Designing a Minibinder for an ANTAR Domain-Containing Protein

The target was an ANTAR domain-containing protein from Amycolatopsis thailandensis, and the binder was a 93-residue miniprotein. Nothing was assayed: all structures and effects on binding came from a model's predictions.

Target sequence: MHRPDPSGLIEQAKGMIMLMCTCDAEQAFAALREVSRHTQVTLHDVADVIVASGTRTVLTTVDEDTARRIRREVRLRIFGAFEK

Starting binder: MLEYYRRLILRDLREIARRVNRGVRRGSRNRVILRLEEAYEDSRGDVRARISISIRGETENQPHVIKDEDSLTRAMMAVAAAAALAAAAYRNQ

Folding the sequences together gives this model.
Amino acid sequence: MHRPDPSGLIEQAKGMIMLMCTCDAEQAFAALREVSRHTQVTLHDVADVIVASGTRTVLTTVDEDTARRIRREVRLRIFGAFEK
Amino acid sequence: MLEYYRRLILRDLREIARRVNRGVRRGSRNRVILRLEEAYEDSRGDVRARISISIRGETENQPHVIKDEDSLTRAMMAVAAAAALAAAAYRNQ
């Protein structure tokens, strides 16, 4: 019945961003905060969408419209190259 | 629809490969290879793509269904994550 550590999902998302962007943990966390700020959703929910996408699962804590907004911001901010 | 998304997929794969292979010597066994192995339009008009992620002779194949910009982004996020994890696995050996 105990839920996972609240920060565990955020740490997973940070780790994935660090690998995808070849960046350090501080840069990865800053990217998460920017996505959270721009989309108006919590860091936890942003992390959930990122981890779900990377692990090819469909389970998220947010509705589909919110997930689409988060994915769009991730594409713009973390991948960068998709803008061109 | 197929031509449009095929071009976007190929463009995105090139960028993902560039990022994941940053700092890896050309010709190294530790380079990640991304290929669009198959792409076709299904009976619903959606693009079905099979993308391979290869490193050091090991290959993961990911099937994806792409019908809009969001599903393209979701597919590319999954490919990027797999590429990054594969690269990390061999850099820790």
């Amino acid at each position: 019945m105990h839920r996972p550590d609240p920060s565990g999902l955020i740490e997973q998302a940070k780790g994935m961003i660090m690998l995808m962007c070849t960046c350090d943990a501080e840069q990865a966390f800053a990217a998460l905060r920017e996505v959270s700020r721009h989309t108006q959703v919590t860091l936890h929910d942003v992390a959930d969408v990122i981890v779900a996408s990377g692990t090819r699962t469909v389970l998220t804590t947010v509705d589909e419209d919110t997930a689409r907004r988060i994915r769009r911001e991730v594409r713009l901010r973390i991948f960068g190259a998709f803008e061109k | 629809m197929l031509e449009y998304y095929r071009r976007l997929i190929l463009r995105d794969l090139r960028e993902i490969a560039r990022r994941v292979n940053r700092g890896v010597r050309r010709g190294s066994r530790n380079r990640v290879i991304l290929r669009l192995e198959e792409a076709y339009e299904d009976s619903r008009g959606d693009v079905r793509a099979r993308i391979s992620i290869s490193i050091r002779g090991e290959t993961e194949n990911q099937p994806h269904v792409i019908k809009d910009e969001d599903s393209l982004t979701r597919a590319m996020m999954a490919v990027a994550a797999a590429a990054a994890l594969a690269a990390a696995a061999y850099r820790n050996q």

The starting design lay against the target mainly through two helices. On its first helix, Asp12 formed a salt bridge with target Arg75, Ile16 rested on target Phe82, and Arg19 hydrogen-bonded to the target backbone. On its second, Asp70 paired with target Arg68 and Arg71, while Met77, Ala80, Ala81 and Ala84 covered a largely nonpolar surface. A strand passed beside target Arg56.

Each step altered the incumbent, the best design so far, and substitutions were carried forward only if the variant displaced it.

Step 1. E15R replaced a first-helix glutamate that only grazed target Ala81. With this substitution, the predicted association seemed to hold, and the incumbent stayed. The arginine reached target Phe82 and Glu83, but binder Arg19 lost its hydrogen bond to the backbone of target Ile78. Gain and loss may have cancelled.

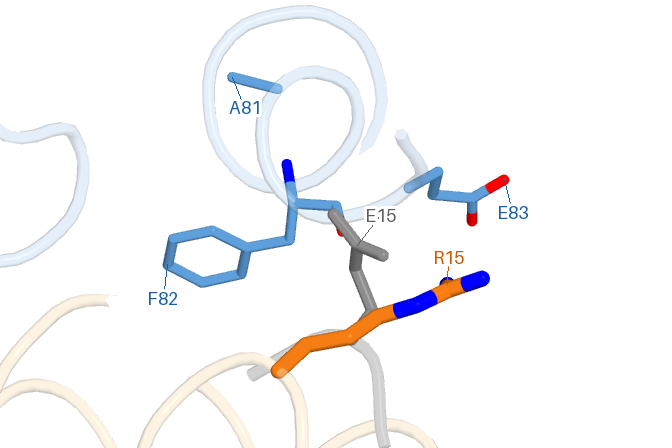
E15R near target Ala81, Phe82 and Glu83, with the old side chain gray, the new one orange and target residues blue. Only one of the repeated predictions is pictured each time, with dashes for its possible hydrogen bonds; some don't hold up in repeat predictions, and the text doesn't count them.

Step 2. Q62E and P63Y altered the strand, where the glutamine lay against target Arg56 and the proline brushed it, while R74E changed a second-helix arginine resting on target Arg71. Introduced into the incumbent, they produced a large predicted loss in binding and were discarded. No reliable pose emerged. Placing acids beside target arginines looked favorable by charge alone, and the contacts left the loss unexplained.

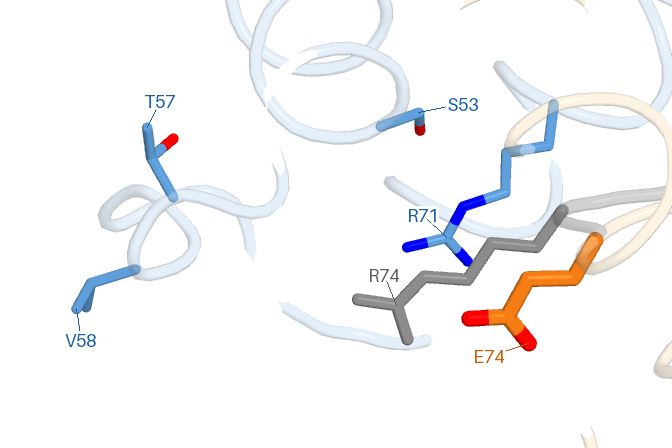
R74E with target Ser53, Thr57, Val58 and Arg71.

Step 3. D12W and D70R replaced the aspartates paired with the target's arginines, and L85I changed a second-helix residue with no lasting target contact. Assuming the binder acquired all three, the complex was expected to be far less stable, so none was kept. The binder could not be placed with confidence. Removing both acids and adding a positive charge beside target Arg68 and Arg71 was a plausible cause.

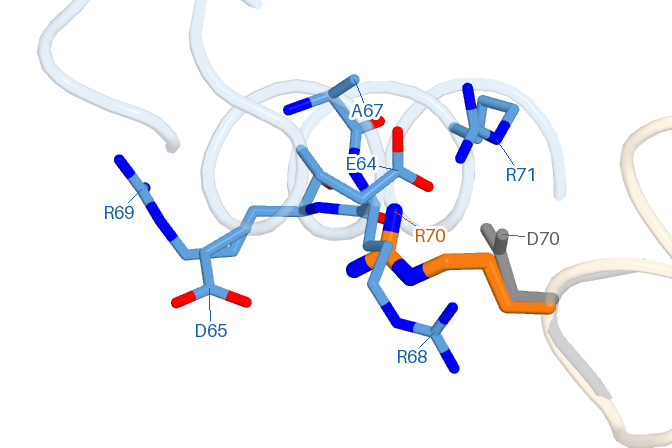
D70R laid onto the incumbent's pose, among target Glu64, Arg68, Arg71 and their neighbors.

Step 4. D12V again replaced the partner of target Arg75. It came with two loop substitutions, R22S at a residue skimming target Thr22 and D68W at one salt-bridged to target Arg68. The predicted result was a large setback, and the incumbent stood. The pose was uncertain, but neither valine nor tryptophan can form a salt bridge, so lost charge pairing may again have contributed.

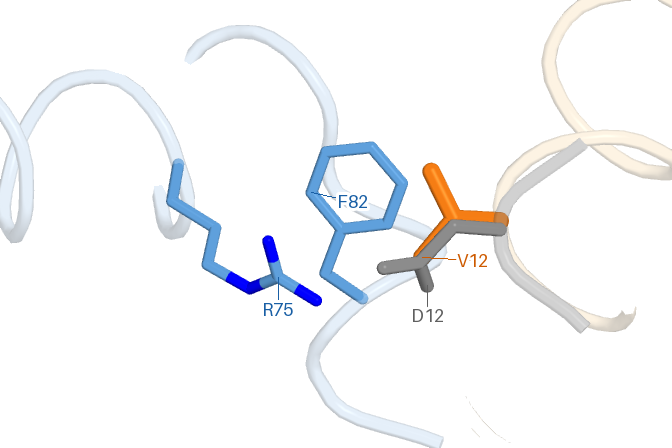
D12V laid onto the incumbent's pose, beside target Arg75 and Phe82.

Step 5. R19P replaced the first-helix arginine that hydrogen-bonded to the backbone of target Ile78 and Phe79. Computed against the incumbent, it was negative for binding and was dropped. The binder shifted, bringing Pro19 and Val20 onto target Leu19 and breaking the salt bridge from binder Asp12 to target Arg75. Proline donates no hydrogen bonds and tends to distort helices, either of which could have unseated this end.

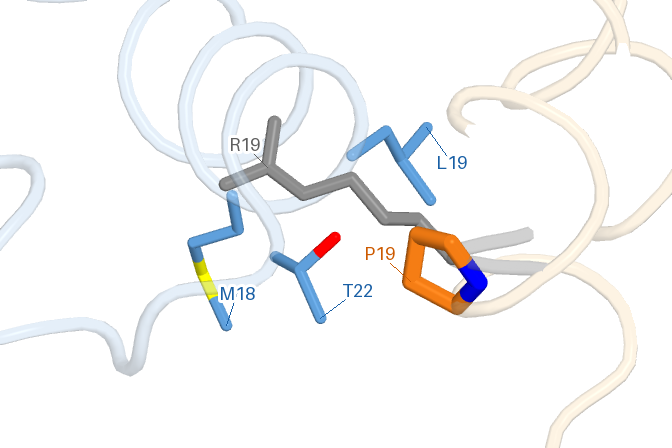
R19P with the old binder laid onto the new pose, near target Met18, Leu19 and Thr22.

Step 6. R22Y and L72M changed residues in slight contact with target Thr22 and Arg75, respectively, and D70S replaced the acid between target Arg68 and Arg71. Under these substitutions, predicted affinity went down, and they were set aside. No dependable pose was found. The missing charge at binder position 70 was a reasonable suspect, though it was not tested alone here.

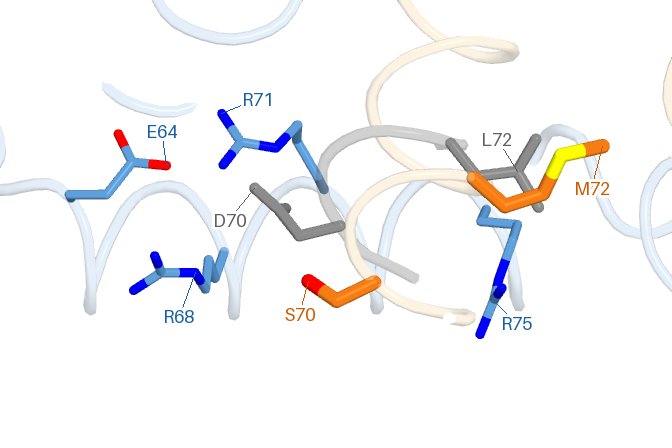
D70S and L72M with target Glu64, Arg68, Arg71 and Arg75.

Step 7. E60K reversed the charge of a strand residue at the fringe of target Arg56. The modelled association seemed to hold, leaving the incumbent in place. The lysine made no persistent contact, while binder His64 settled against that arginine. Position 60 apparently contributed little in this design.

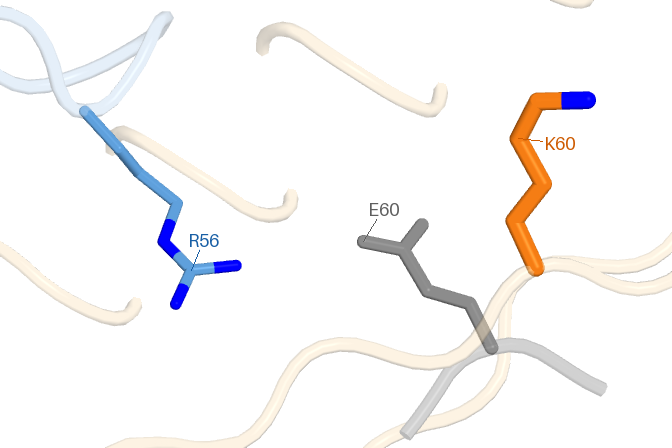
E60K beside target Arg56.

Step 8. R74K exchanged the arginine lying on target Arg71 for another long, positive residue. Introduced into the incumbent, it produced no net change in predicted binding and was not adopted. Lysine rested on the same target residue, suggesting that either side chain could supply the contact.

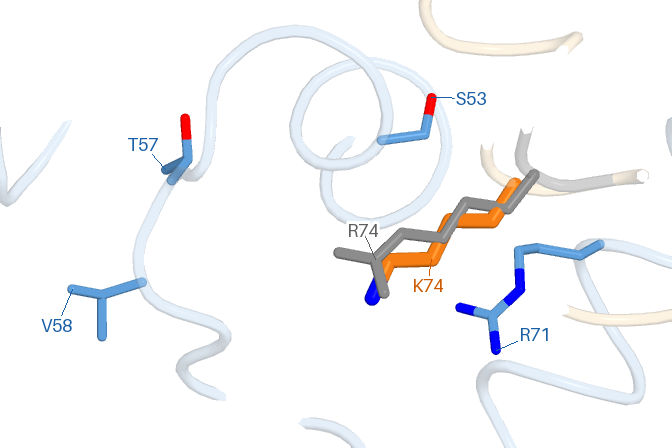
R74K with target Ser53, Thr57, Val58 and Arg71.

Step 9. R74K returned together with R19Q, at the residue bonded to the target backbone, and A81Y, at a second-helix alanine touching target Gly54. Assuming the binder acquired these substitutions, the complex was predicted to be far more stable, and this variant became the incumbent. Tyr81 spread over target Met16, Met20, Gly54 and Thr55. Gln19 hydrogen-bonded to target Thr22 and the backbone of Cys21 and leaned on Phe82, while Lys74 added contact with target Ser53. Since R74K alone had been neutral, the gain probably came from the ring covering nonpolar surface, the glutamine's new bonds, or both.

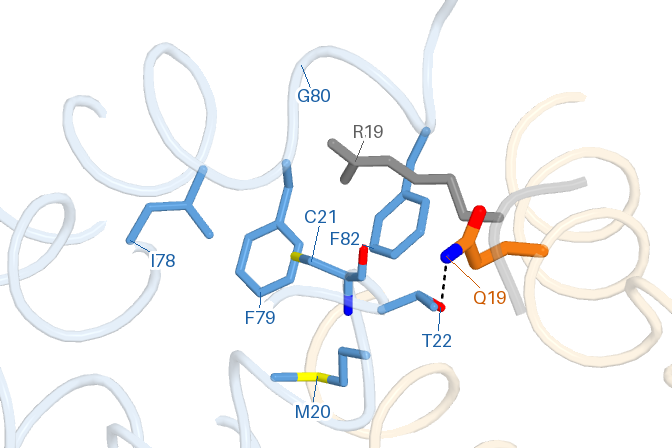
R19Q among target Met20, Cys21, Thr22, Ile78, Phe79, Gly80 and Phe82.

Step 10. H64F changed a strand residue brushing target Arg56, T73L replaced a second-helix threonine hydrogen-bonded to target Arg75, and Y81F removed the hydroxyl from the ring over target Met16 and Met20. In sum, the prediction was a large setback, and all were rejected. The model gave no trustworthy pose. Each substitution removed a polar group, including the one bonded to target Arg75, but their effects could not be separated.

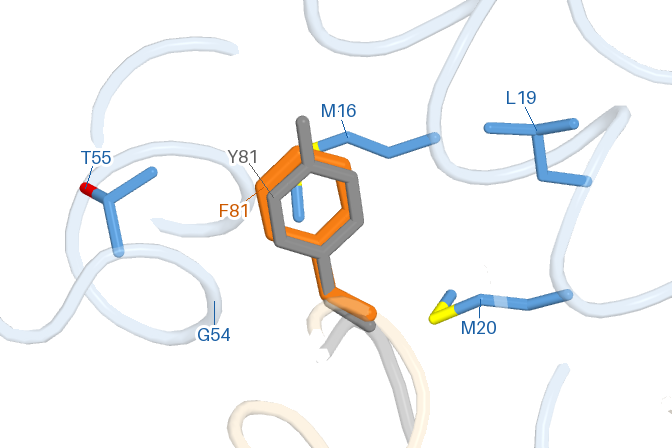
Y81F with target Met16, Leu19, Met20, Gly54 and Thr55.

Step 11. E15R was tried on the current incumbent, where the glutamate just reached target Phe82. The computed outcome was positive for binding, and the substitution was carried forward. Arg15 formed a salt bridge with target Glu83, despite lying near target Arg75, and binder Ile16 gained contact with target Phe82. That bridge had been absent in step 1, which may explain why the same substitution fared differently.

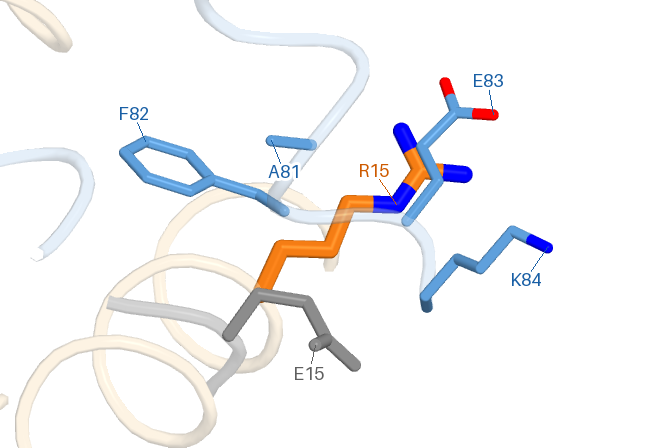
E15R with target Ala81, Phe82, Glu83 and Lys84.

Step 12. D70W put a bulky ring in place of the aspartate that paired with target Arg68 and Arg71, near target Glu64. Under this substitution, predicted affinity went down sharply, and the aspartate was retained. No convincing pose remained. This change isolated position 70 and, together with the arginine and serine variants, suggested that the site favored a small, negative side chain.

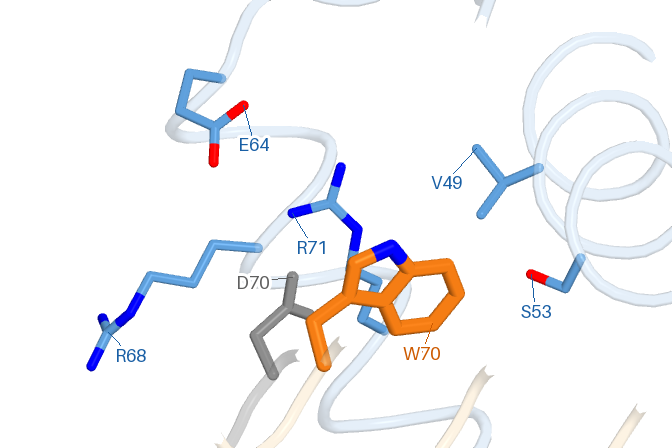
D70W with target Val49, Ser53, Glu64, Arg68 and Arg71.

Step 13. A80L enlarged a second-helix alanine touching target Met20 and Phe82. With it, the predicted association seemed to improve, and the variant became the incumbent. Leucine kept those contacts and also reached target Phe79, as did binder Met76. Binder Gln19 gained a hydrogen bond to the backbone of target Met20, while Ile16 left target Phe82. The leucine probably filled hydrophobic space that alanine had left open.

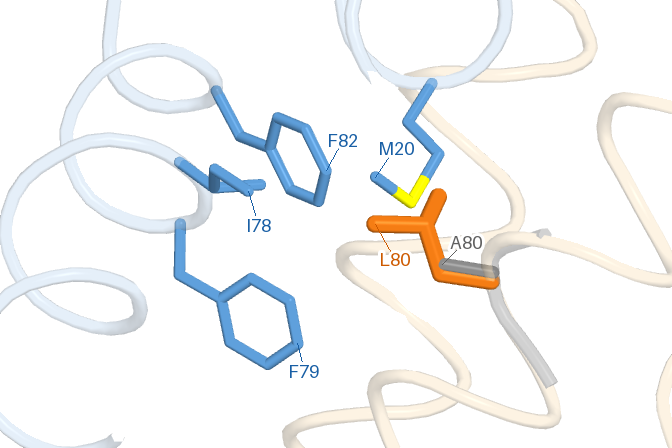
A80L among target Met20, Ile78, Phe79 and Phe82.

Step 14. Q19R replaced the glutamine bonded to target Met20 and Thr22, L80F the leucine among target Met20, Phe79 and Phe82, and Y81S the tyrosine spanning target Met16, Met20, Gly54 and Thr55. Introduced into the incumbent, they produced a large predicted loss in binding and were abandoned. Phe80 kept the leucine's partners, but Ser81 touched only target Gly54 and Arg19 lacked the bond to target Thr22. Binder Asp12 also lost target Arg75, which paired with binder Glu69. Undoing much of the interface gained in step 9 was a likely cause.

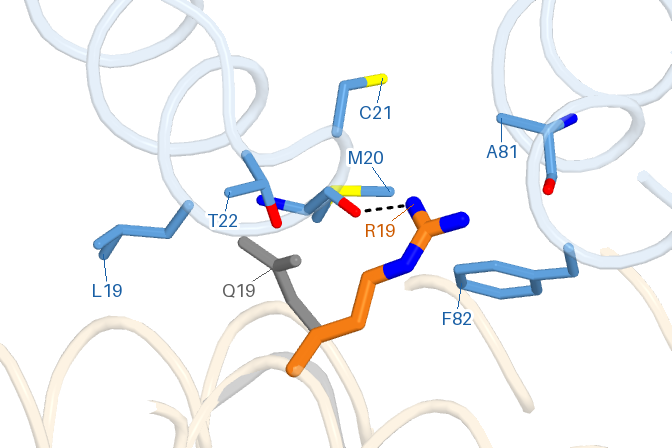
Q19R with the old binder laid onto the new pose, near target Leu19, Met20, Cys21, Thr22, Ala81 and Phe82.

Step 15. A78V enlarged a second-helix alanine lying against target Arg56. Assuming the binder acquired it, the complex was expected to be less stable, so alanine stayed. Valine added contact with target Gly54, but binder Glu60 lost a salt bridge to target Arg56, Gln62 lost contact with the same residue, and Thr73 lost its hydrogen bond to target Arg75. The branched side chain probably crowded a close-fitting site.

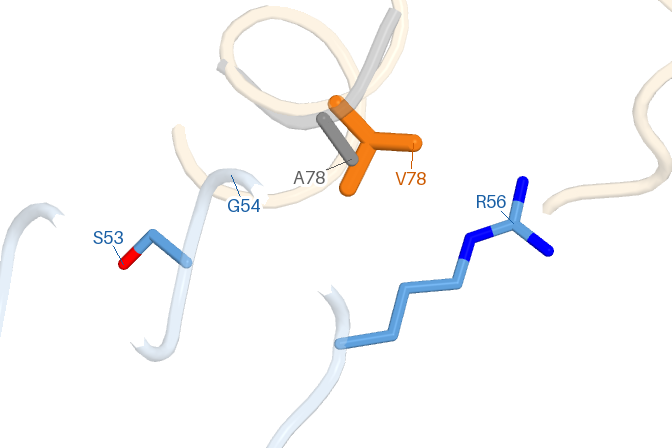
A78V with target Ser53, Gly54 and Arg56.

Step 16. R15E and E60D changed residues salt-bridged to target Glu83 and Arg56, respectively, and P63F replaced the proline skimming that arginine. The predicted sum was a neutral change, and the incumbent remained. Both bridges vanished, while Phe63 made a backbone hydrogen bond with target Arg56. This may have compensated, or the peripheral bridges may have been dispensable.

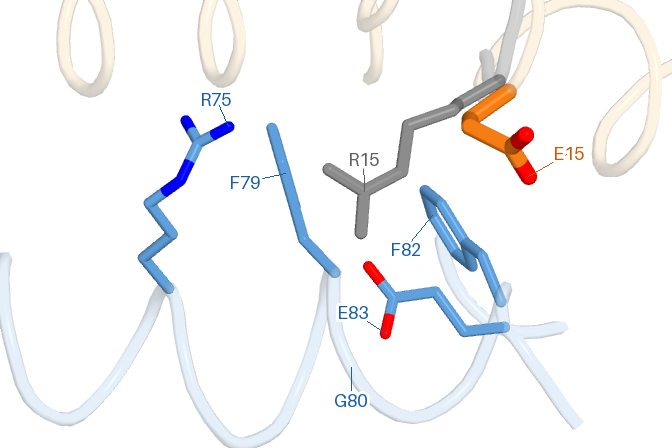
R15E with target Arg75, Phe79, Gly80, Phe82 and Glu83.

Step 17. R15Q replaced the partner of target Glu83, K74P the lysine on target Ser53 and Arg71, and M77L the methionine among target Ile50, Ser53, Arg71 and Val74. Computed against the incumbent, the set was strongly negative for binding and was not kept. Gln15 lay on target Phe82 without a salt bridge, and Pro74 touched only target Arg71. Leu77 retained target Ser53 but traded its other partners for Met20 and Phe79, while binder Tyr81 lost target Met20. A proline within the helix and a poorer fit at position 77 were both plausible causes.

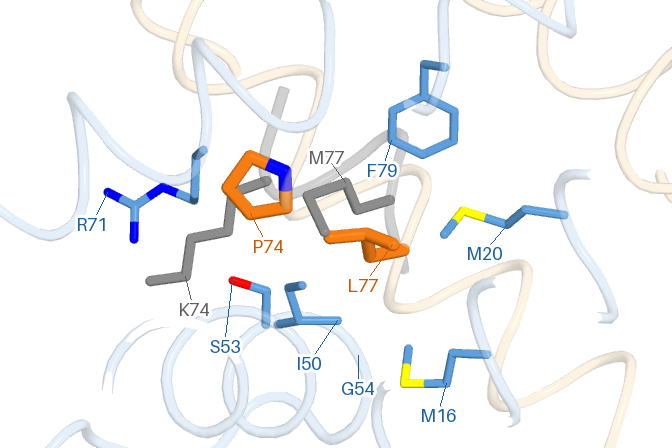
M77L and K74P with target Met16, Met20, Ile50, Ser53, Gly54, Arg71 and Phe79.

Step 18. D70H replaced the acid paired with target Arg71, M77A shortened the methionine reaching target Ile50 and Val74, and Y81F altered the ring over target Met16 and Met20. Under these substitutions, predicted affinity fell steeply, and the incumbent was unchanged. The binder's placement became uncertain. Losing the charge agreed with earlier results at position 70, and alanine could have left a cavity, but neither effect was isolated.

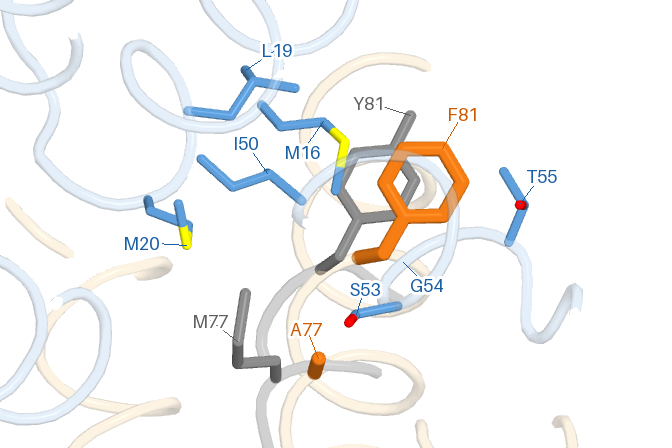
Y81F and M77A with target Met16, Leu19, Met20, Ile50, Ser53, Gly54 and Thr55.

The best design overall was that of step 13, carrying E15R, R19Q, R74K, A80L and A81Y. It was predicted to bind far better than the starting design, with a confidently modelled interface.

Final binder: MLEYYRRLILRDLRRIARQVNRGVRRGSRNRVILRLEEAYEDSRGDVRARISISIRGETENQPHVIKDEDSLTKAMMAVLYAAALAAAAYRNQ

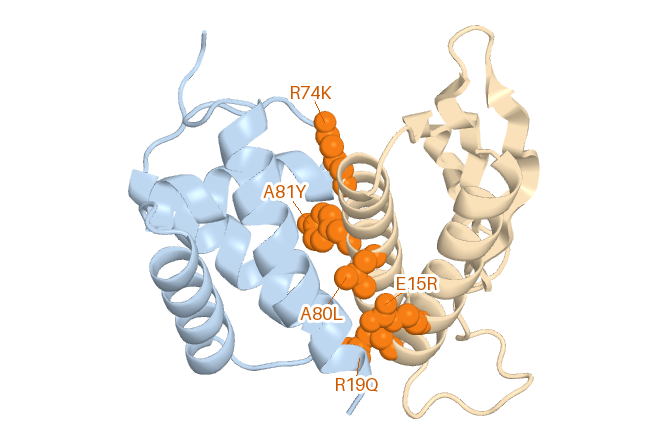
The final complex, with the target pale blue, the binder pale orange and side chains that differ from the start shown as orange spheres.

For this target, the predictions favored a second helix that filled the nonpolar surface: leucine at binder position 80 against target Met20, Phe79 and Phe82, tyrosine at 81 over target Met16, Met20 and Gly54, and methionine at 77 reaching target Ile50 and Val74. The evidence was most direct for leucine, since the other two were changed only in combinations. Binder position 78, beside target Arg56, was better left as alanine.

Around this core, the predictions favored polar partners. The clearest was binder Asp70 facing target Arg68 and Arg71, supported less directly by Asp12 and Thr73 at target Arg75 and Gln19 at target Thr22. Binder Arg15 helped where it could pair with target Glu83, and position 74 accepted lysine or arginine. The changes to avoid were removing the acid at 70, adding bulk at 78 and placing proline in the contact helices, while shrinking 77 or 81 also appeared risky.